How does a binder grip a surface built largely of greasy side chains on β-strands, bordered by loops that carry charges? Hydrocarbon gains from being covered, whereas polar groups give up water on burial and need a partner in return. This is the problem posed by a site on proteasome assembly chaperone 4 from Chironomini, and the binder is a nanobody. Every structure and binding outcome described here is computed from a model of the complex, and none is measured.

Target sequence: MKSTSTNFNTHLFTGEAAGQIINYRVLKMQDSIFIYIGKKDEEVLNGLAVGLLQPYNEKEAISTCILENKESQDLAQKLTVRLKKPTFISCNLNVDRLIAPIIEKHLIKEINEKPEFF

Starting nanobody: QVQLQESGGGLVQPGGSLRLSCAASGDGFSKYIVGWYRQAPGHQRELVAVKVNEGFSLYTESVKGRFTISRDNARKMVYLQMNSLKPEDTAVYYCNAIRVVREGGLLVLYRYWGQGTQVTVSS

Predicted complex (target, then binder):
Amino acid sequence: MKSTSTNFNTHLFTGEAAGQIINYRVLKMQDSIFIYIGKKDEEVLNGLAVGLLQPYNEKEAISTCILENKESQDLAQKLTVRLKKPTFISCNLNVDRLIAPIIEKHLIKEINEKPEFF
Amino acid sequence: QVQLQESGGGLVQPGGSLRLSCAASGDGFSKYIVGWYRQAPGHQRELVAVKVNEGFSLYTESVKGRFTISRDNARKMVYLQMNSLKPEDTAVYYCNAIRVVREGGLLVLYRYWGQGTQVTVSS
């Protein structure tokens, strides 16, 4: 039976930036969080990064790419600090300096309003 | 830690299909993100698909719609169904597993690799 493993371990939500619908998939794993960020109907692997908390300072994280993508790496670092756990990010959007803060705002709002999914 | 062993590679004509299998042994298989990489002669090893959990998969553009990754946590298996094969899919295919683990107060990203299985698509 797999329904119990996915009901509270998978969260889907959307946001809007620059007239585009952005899909978010949050997957809770036993020791970490995985977040997919992409356009509706375009779930493609264009980047993958992970953030790790520094052992001496939980307000800092390092990040590394598994598949090179700057936006995934930047978000992985920031969200790892916010979530206090290793956070994988696959951001599959063309993110410029105007859209990047909006994506971060969507994620932070959802973390605050529905923390049980993070 | 896990050990990974691929099987199912071979020679196939363009347009054909193959199914790769990857048997995992060791503890904690369900805690890993699993994936398939491939390496063509003269190229770097490239990631083609990941399976985050039993319900979510991502594919690079070059294989999306043709390849399907799946996993069976109970049997500790990872699969790659490859359809509509092209000569450019010729490569050694590697099963991969990654996980972040706390070891001695440190968070470490572990990556494990299989030995690889050859896929040849001959026109």

Numbering runs sequentially along each chain, without antibody conventions. Each mutant is made from the best design so far, called the incumbent, and compared with it. The starting nanobody is the first incumbent.

Problem. What happens when the binder's CDR1 takes the edit Lys31Asn?

Solution. Predicted binding is far weaker. Lys31 rests against target Gln30, while the shorter asparagine finds no steady partner. The binder's Ile33 also loses target Phe34, and its Val50 loses target Leu45, so the cost may come from unsettling nearby hydrophobic packing. Lysine stays.

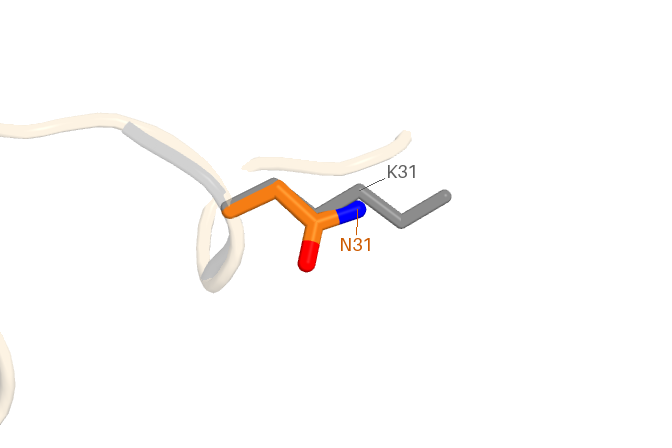
Lys31Asn, with the old binder laid onto the new pose, the old side chain gray and the new one orange; target residues, blue in these close-ups, are too distant to appear here. Throughout, dashed lines are the polar contacts of just the one model drawn; the text goes by what most predictions agree on, which may be fewer bonds.

Problem. How does Gly55Asp, in the binder's CDR2, fare?

Solution. It comes out ahead in the prediction and becomes the incumbent. Neither residue touches the target steadily, and the binder's Lys31 even lets go of target Gln30. The contacts do not explain the gain.

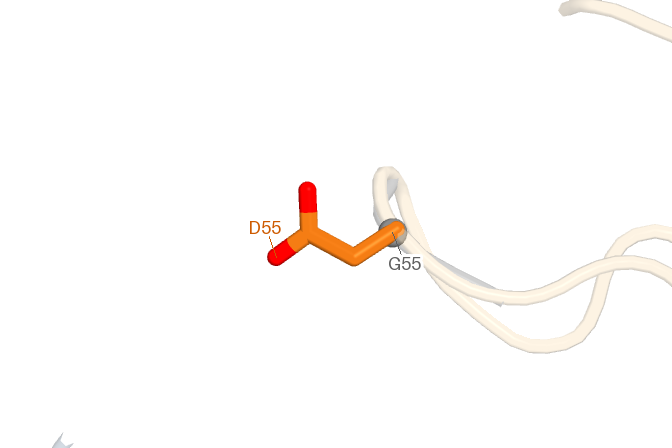
Gly55Asp, with no target residue near enough to draw.

Problem. What does Val52Lys do in the same loop?

Solution. The mutant scores far below the incumbent and is dropped. Val52 lies on target Leu27 and Phe34, but lysine meets target Phe88 instead, and the pose shifts. The binder gains contacts with target Ile66 and Val50 while losing some with Met29 and Leu45. A long, charged side chain probably cannot settle on the greasy spot that valine covers.

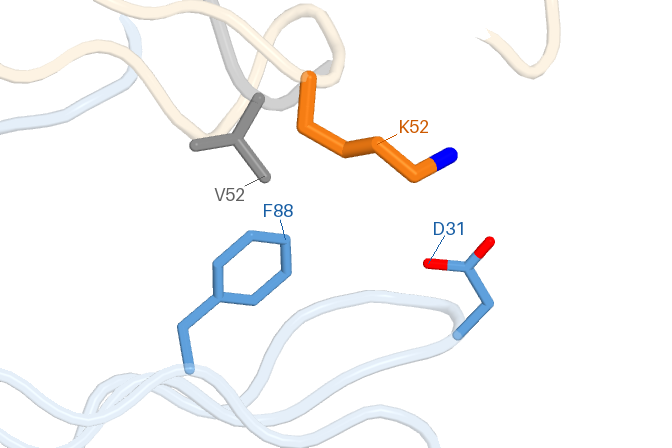
Val52Lys beside target Asp31 and Phe88, with the old binder laid onto the new pose.

Problem. What follows from Tyr110Glu in the binder's CDR3?

Solution. Predicted binding is improved, and the edit joins Asp55 in the incumbent. Position 110 has no steady target contact before or after. An effect on loop shape or overall charge is conceivable, but the interface offers no explanation.

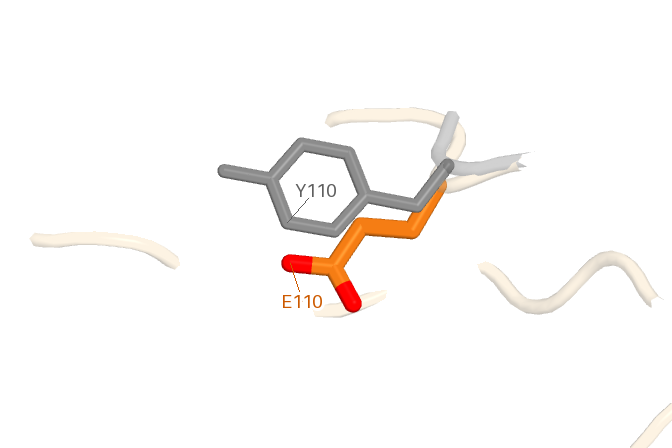
Tyr110Glu, with no target residue close enough to show.

Problem. How does the binder respond to Leu106Arg, also in CDR3?

Solution. Predicted binding is about the same, so leucine is retained. Both side chains lean on target Pro55. Arginine may supply that contact with its hydrocarbon stem while leaving its charge in water.

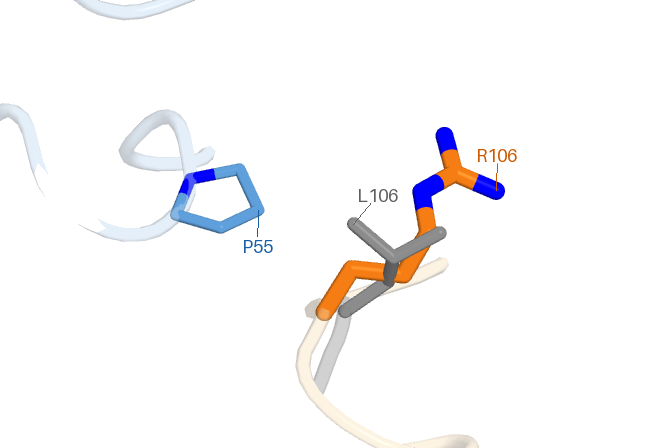
Leu106Arg next to target Pro55.

Problem. What is the effect of Ile33Lys in the binder's CDR1?

Solution. This mutant falls far behind in the prediction and is discarded. Lysine still touches target Met29 and Phe88, as isoleucine does. Elsewhere, the binder's Glu61 picks up target Val44, but its Thr60 leaves target Leu45, its Val100 leaves target Phe88, and its Arg111 loses a hydrogen bond to the backbone of target Cys65. A charge among nonpolar neighbors is the likely trouble: touching the same residues does not mean suiting them.

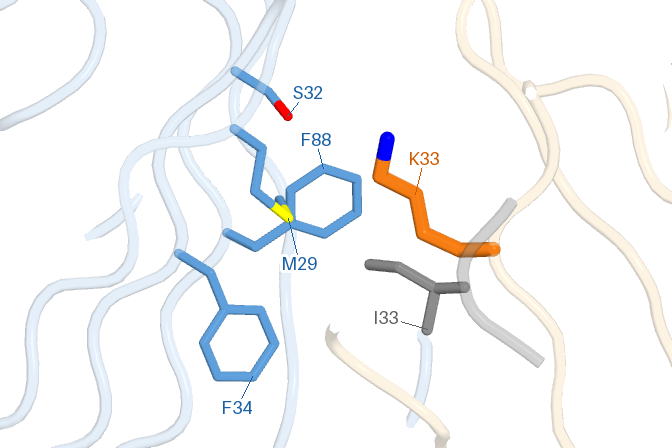
Ile33Lys among target Met29, Ser32, Phe34 and Phe88.

Problem. Where does Leu107Asp, in the binder's CDR3, stand?

Solution. It scores above the incumbent and is carried forward with Asp55 and Glu110. Leucine simply packs against target Leu52. Aspartate keeps that contact, adds target Leu53, and hydrogen-bonds to the Leu53 backbone, with the two main chains pairing as well. This apparently outweighs the loss of contacts from binder Leu109 to target Ile66 and binder Arg111 to target Cys65. Even a hydrophobic residue offers polar partners through its backbone.

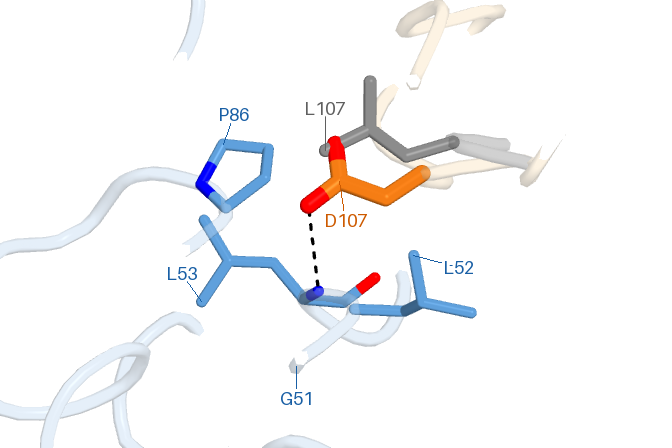
Leu107Asp beside target Gly51, Leu52, Leu53 and Pro86.

Problem. What does the edit Ile33Arg do in CDR1?

Solution. Predicted binding is greatly reduced, and isoleucine stays. Ile33 nestles against target Met29, Phe34 and Phe88. With arginine, the model cannot place the binder reliably, so no new contacts can be described. Together with the lysine result, this suggests that the patch rejects long, positive side chains.

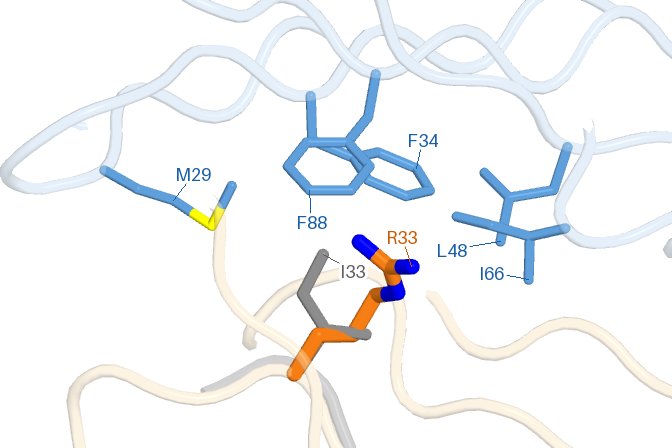
Ile33Arg laid onto the earlier design's pose, near target Met29, Phe34, Leu48, Ile66 and Phe88.

Problem. What comes of adding a hydroxyl to the binder's CDR2 with Phe56Tyr?

Solution. The prediction is essentially unchanged, and Phe56 remains. Either ring covers target Arg25, Leu27, Phe34 and Tyr36, and tyrosine adds a hydrogen bond to target Glu43. That bond may only repay the cost of taking both partners out of water.

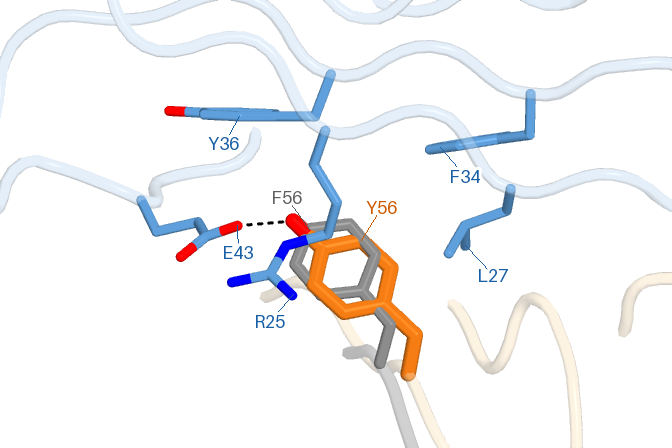
Phe56Tyr with target Arg25, Leu27, Phe34, Tyr36 and Glu43.

Problem. How does Asp107Val in the binder's CDR3 compare?

Solution. Predicted binding is weaker, so aspartate is kept. Valine only grazes target Leu52, Leu53 and Pro86, and the hydrogen bonding to Leu53 disappears. The binder's Leu109 gains target Ile66 and Phe88, seemingly too little to compensate.

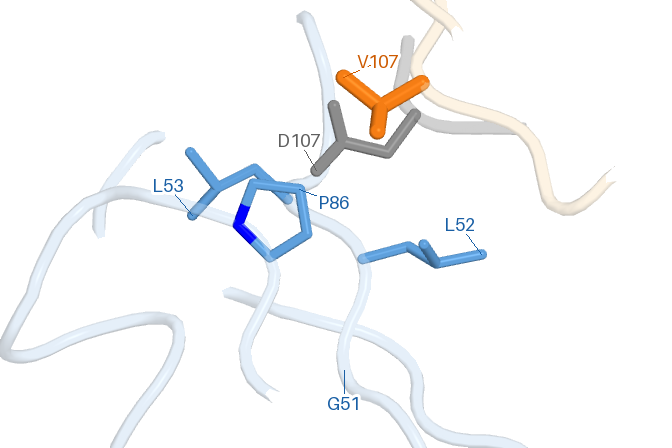
Asp107Val near target Gly51, Leu52, Leu53 and Pro86.

Problem. And what of Asp107Asn at the same position?

Solution. It scores level with the incumbent, which keeps Asp107. Asparagine sits against target Leu52, Leu53 and Pro86 and still hydrogen-bonds to the Leu53 backbone, although the main-chain pairing is gone. Since aspartate and asparagine fare alike while leucine and valine trail, hydrogen bonding probably matters more here than negative charge.

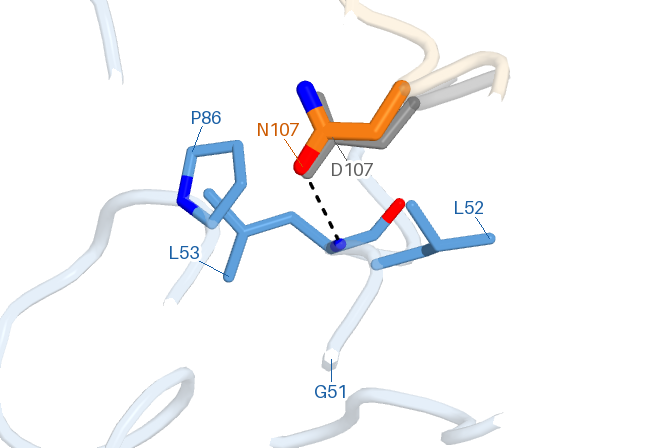
Asp107Asn near target Gly51, Leu52, Leu53 and Pro86.

Problem. What happens when Leu58Trp enlarges a side chain in the binder's CDR2?

Solution. Predicted binding hardly moves, and the edit is not adopted. Leucine covers target Phe34, Tyr36 and Leu45. Tryptophan also reaches target Arg25, Leu27 and Glu43 and hydrogen-bonds to the backbone of Glu42. Among other rearrangements, however, the binder's Leu47 and Val50 lose target Leu45, and its Phe56 loses target Arg25. The large ring appears to gain ground at its neighbors' expense.

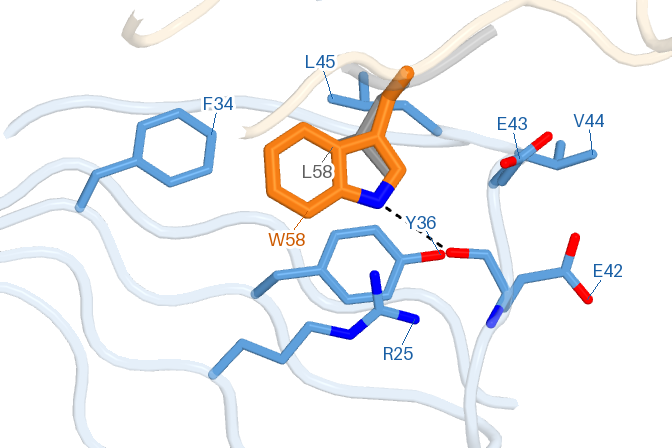
Leu58Trp amid target Arg25, Phe34, Tyr36, Glu42, Glu43, Val44 and Leu45.

Problem. What does Gly105Ile do in the binder's CDR3?

Solution. The mutant roughly ties in the prediction, so glycine stays. Gly105 just brushes target Gln54 and Pro55, whereas isoleucine packs against target Pro55 and Tyr56. The binder's Leu106 moves from Pro55 to Gln54, so this may be largely an exchange of contacts.

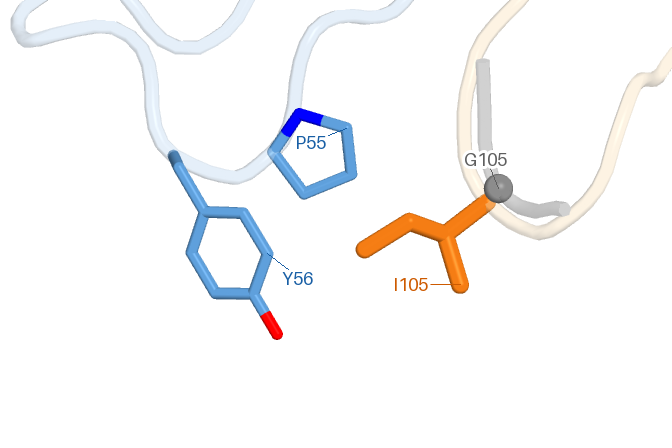
Gly105Ile beside target Pro55 and Tyr56.

Problem. How does Lys31Ile fare in the binder's CDR1?

Solution. It comes out behind in the prediction and is set aside. Isoleucine does not hold target Gln30, and the pose shifts. Despite some new contacts, the binder's Ile33 loses target Met29 and Phe34, and its Thr60 loses target Leu45. The Gln30 contact alone is an unlikely explanation, since Gly55Asp loses it too and still wins. Both replacements for Lys31 disturb Ile33, suggesting that lysine helps position the loop.

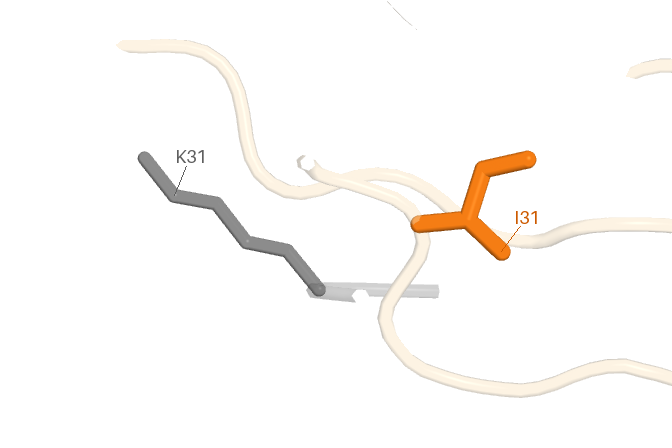
Lys31Ile, with the old binder laid onto the new pose and no target residue near enough to draw.

Problem. What is the result of Phe56Trp in the binder's CDR2?

Solution. Predicted binding is much as before, and phenylalanine is retained. Tryptophan covers the same target Arg25, Leu27, Phe34 and Tyr36 and hydrogen-bonds to target Glu43. The binder's Asn53 takes over target Leu27 from its Val52, while its Lys31 and Ile33 lose target Gln30 and Met29. Each aromatic ring tried seems to serve about equally.

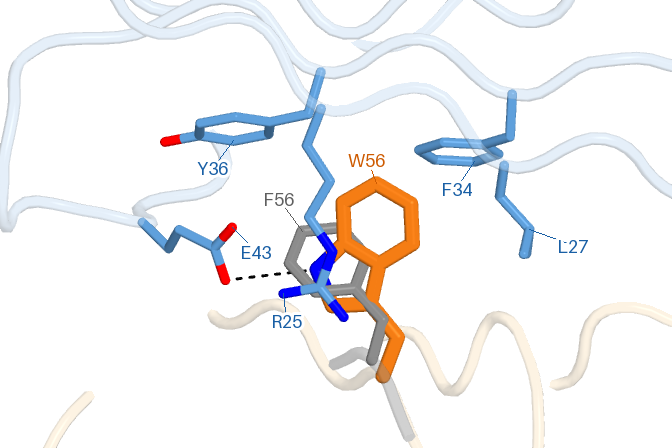
Phe56Trp with target Arg25, Leu27, Phe34, Tyr36 and Glu43.

Problem. What does shortening a CDR3 side chain with Leu106Val do?

Solution. The mutant scores about even with the incumbent and is not kept. Valine rests on target Pro55, as leucine and arginine do, so this contact appears to ask little of side-chain size or charge.

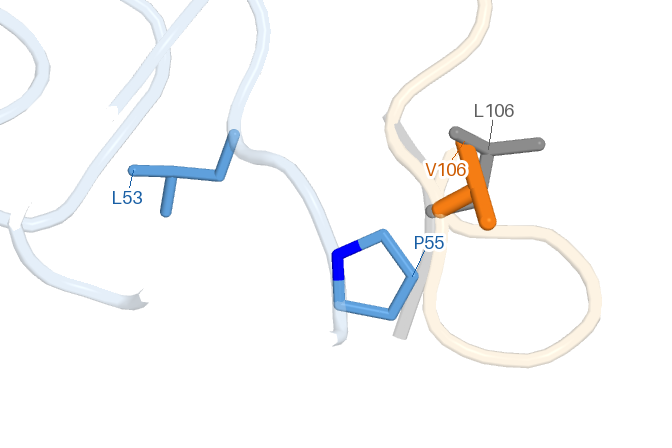
Leu106Val next to target Leu53 and Pro55.

The best design overall carries Gly55Asp, Tyr110Glu and Leu107Asp. Its predicted binding is far stronger than that of the starting nanobody, and its interface is modeled with confidence.

Final nanobody: QVQLQESGGGLVQPGGSLRLSCAASGDGFSKYIVGWYRQAPGHQRELVAVKVNEDFSLYTESVKGRFTISRDNARKMVYLQMNSLKPEDTAVYYCNAIRVVREGGLDVLERYWGQGTQVTVSS

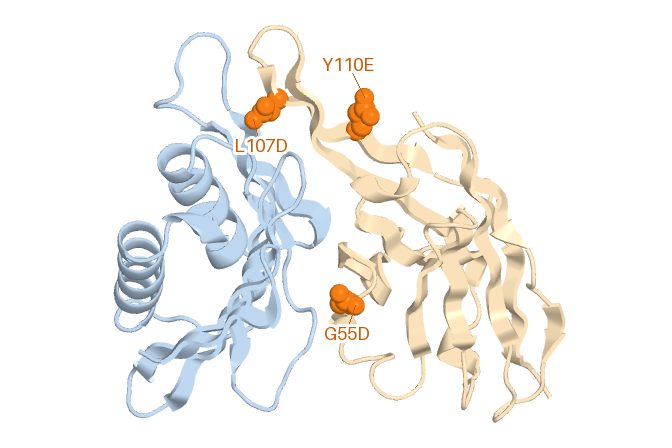
The whole final complex, with the target pale blue, the binder pale orange and the side chains that differ from the start as orange spheres.

What, then, does this target want? The predictions favor compact hydrophobic side chains at binder positions 33 and 52, covering target Leu27, Met29, Phe34 and Phe88, with lysine kept nearby at 31. They accept any of the aromatic rings tried at 56, and leucine does as well as tryptophan at 58. At 107 they favor a small hydrogen-bonding residue, aspartate or asparagine, facing the backbone of target Leu53. Acidic residues at 55 and 110 are also favored, for reasons the contacts do not reveal.

Other parts of the modeled interface are untested by edits. Binder Leu47, Val50 and Thr60 surround target Leu45, whose backbone pairs with binder Tyr59. Binder Ile98, Val100 and Leu109 cover the hydrophobic stretch around target Leu52, Ile66 and Phe88, and binder Arg99 forms a salt bridge with target Asp31.

The predictions argue against long, positive side chains at binder positions 33 and 52, asparagine or isoleucine at 31, and leucine or valine at 107. They show no clear return on extra bulk at 56, 58, 105 or 106, so an added contact should be judged alongside whatever it displaces.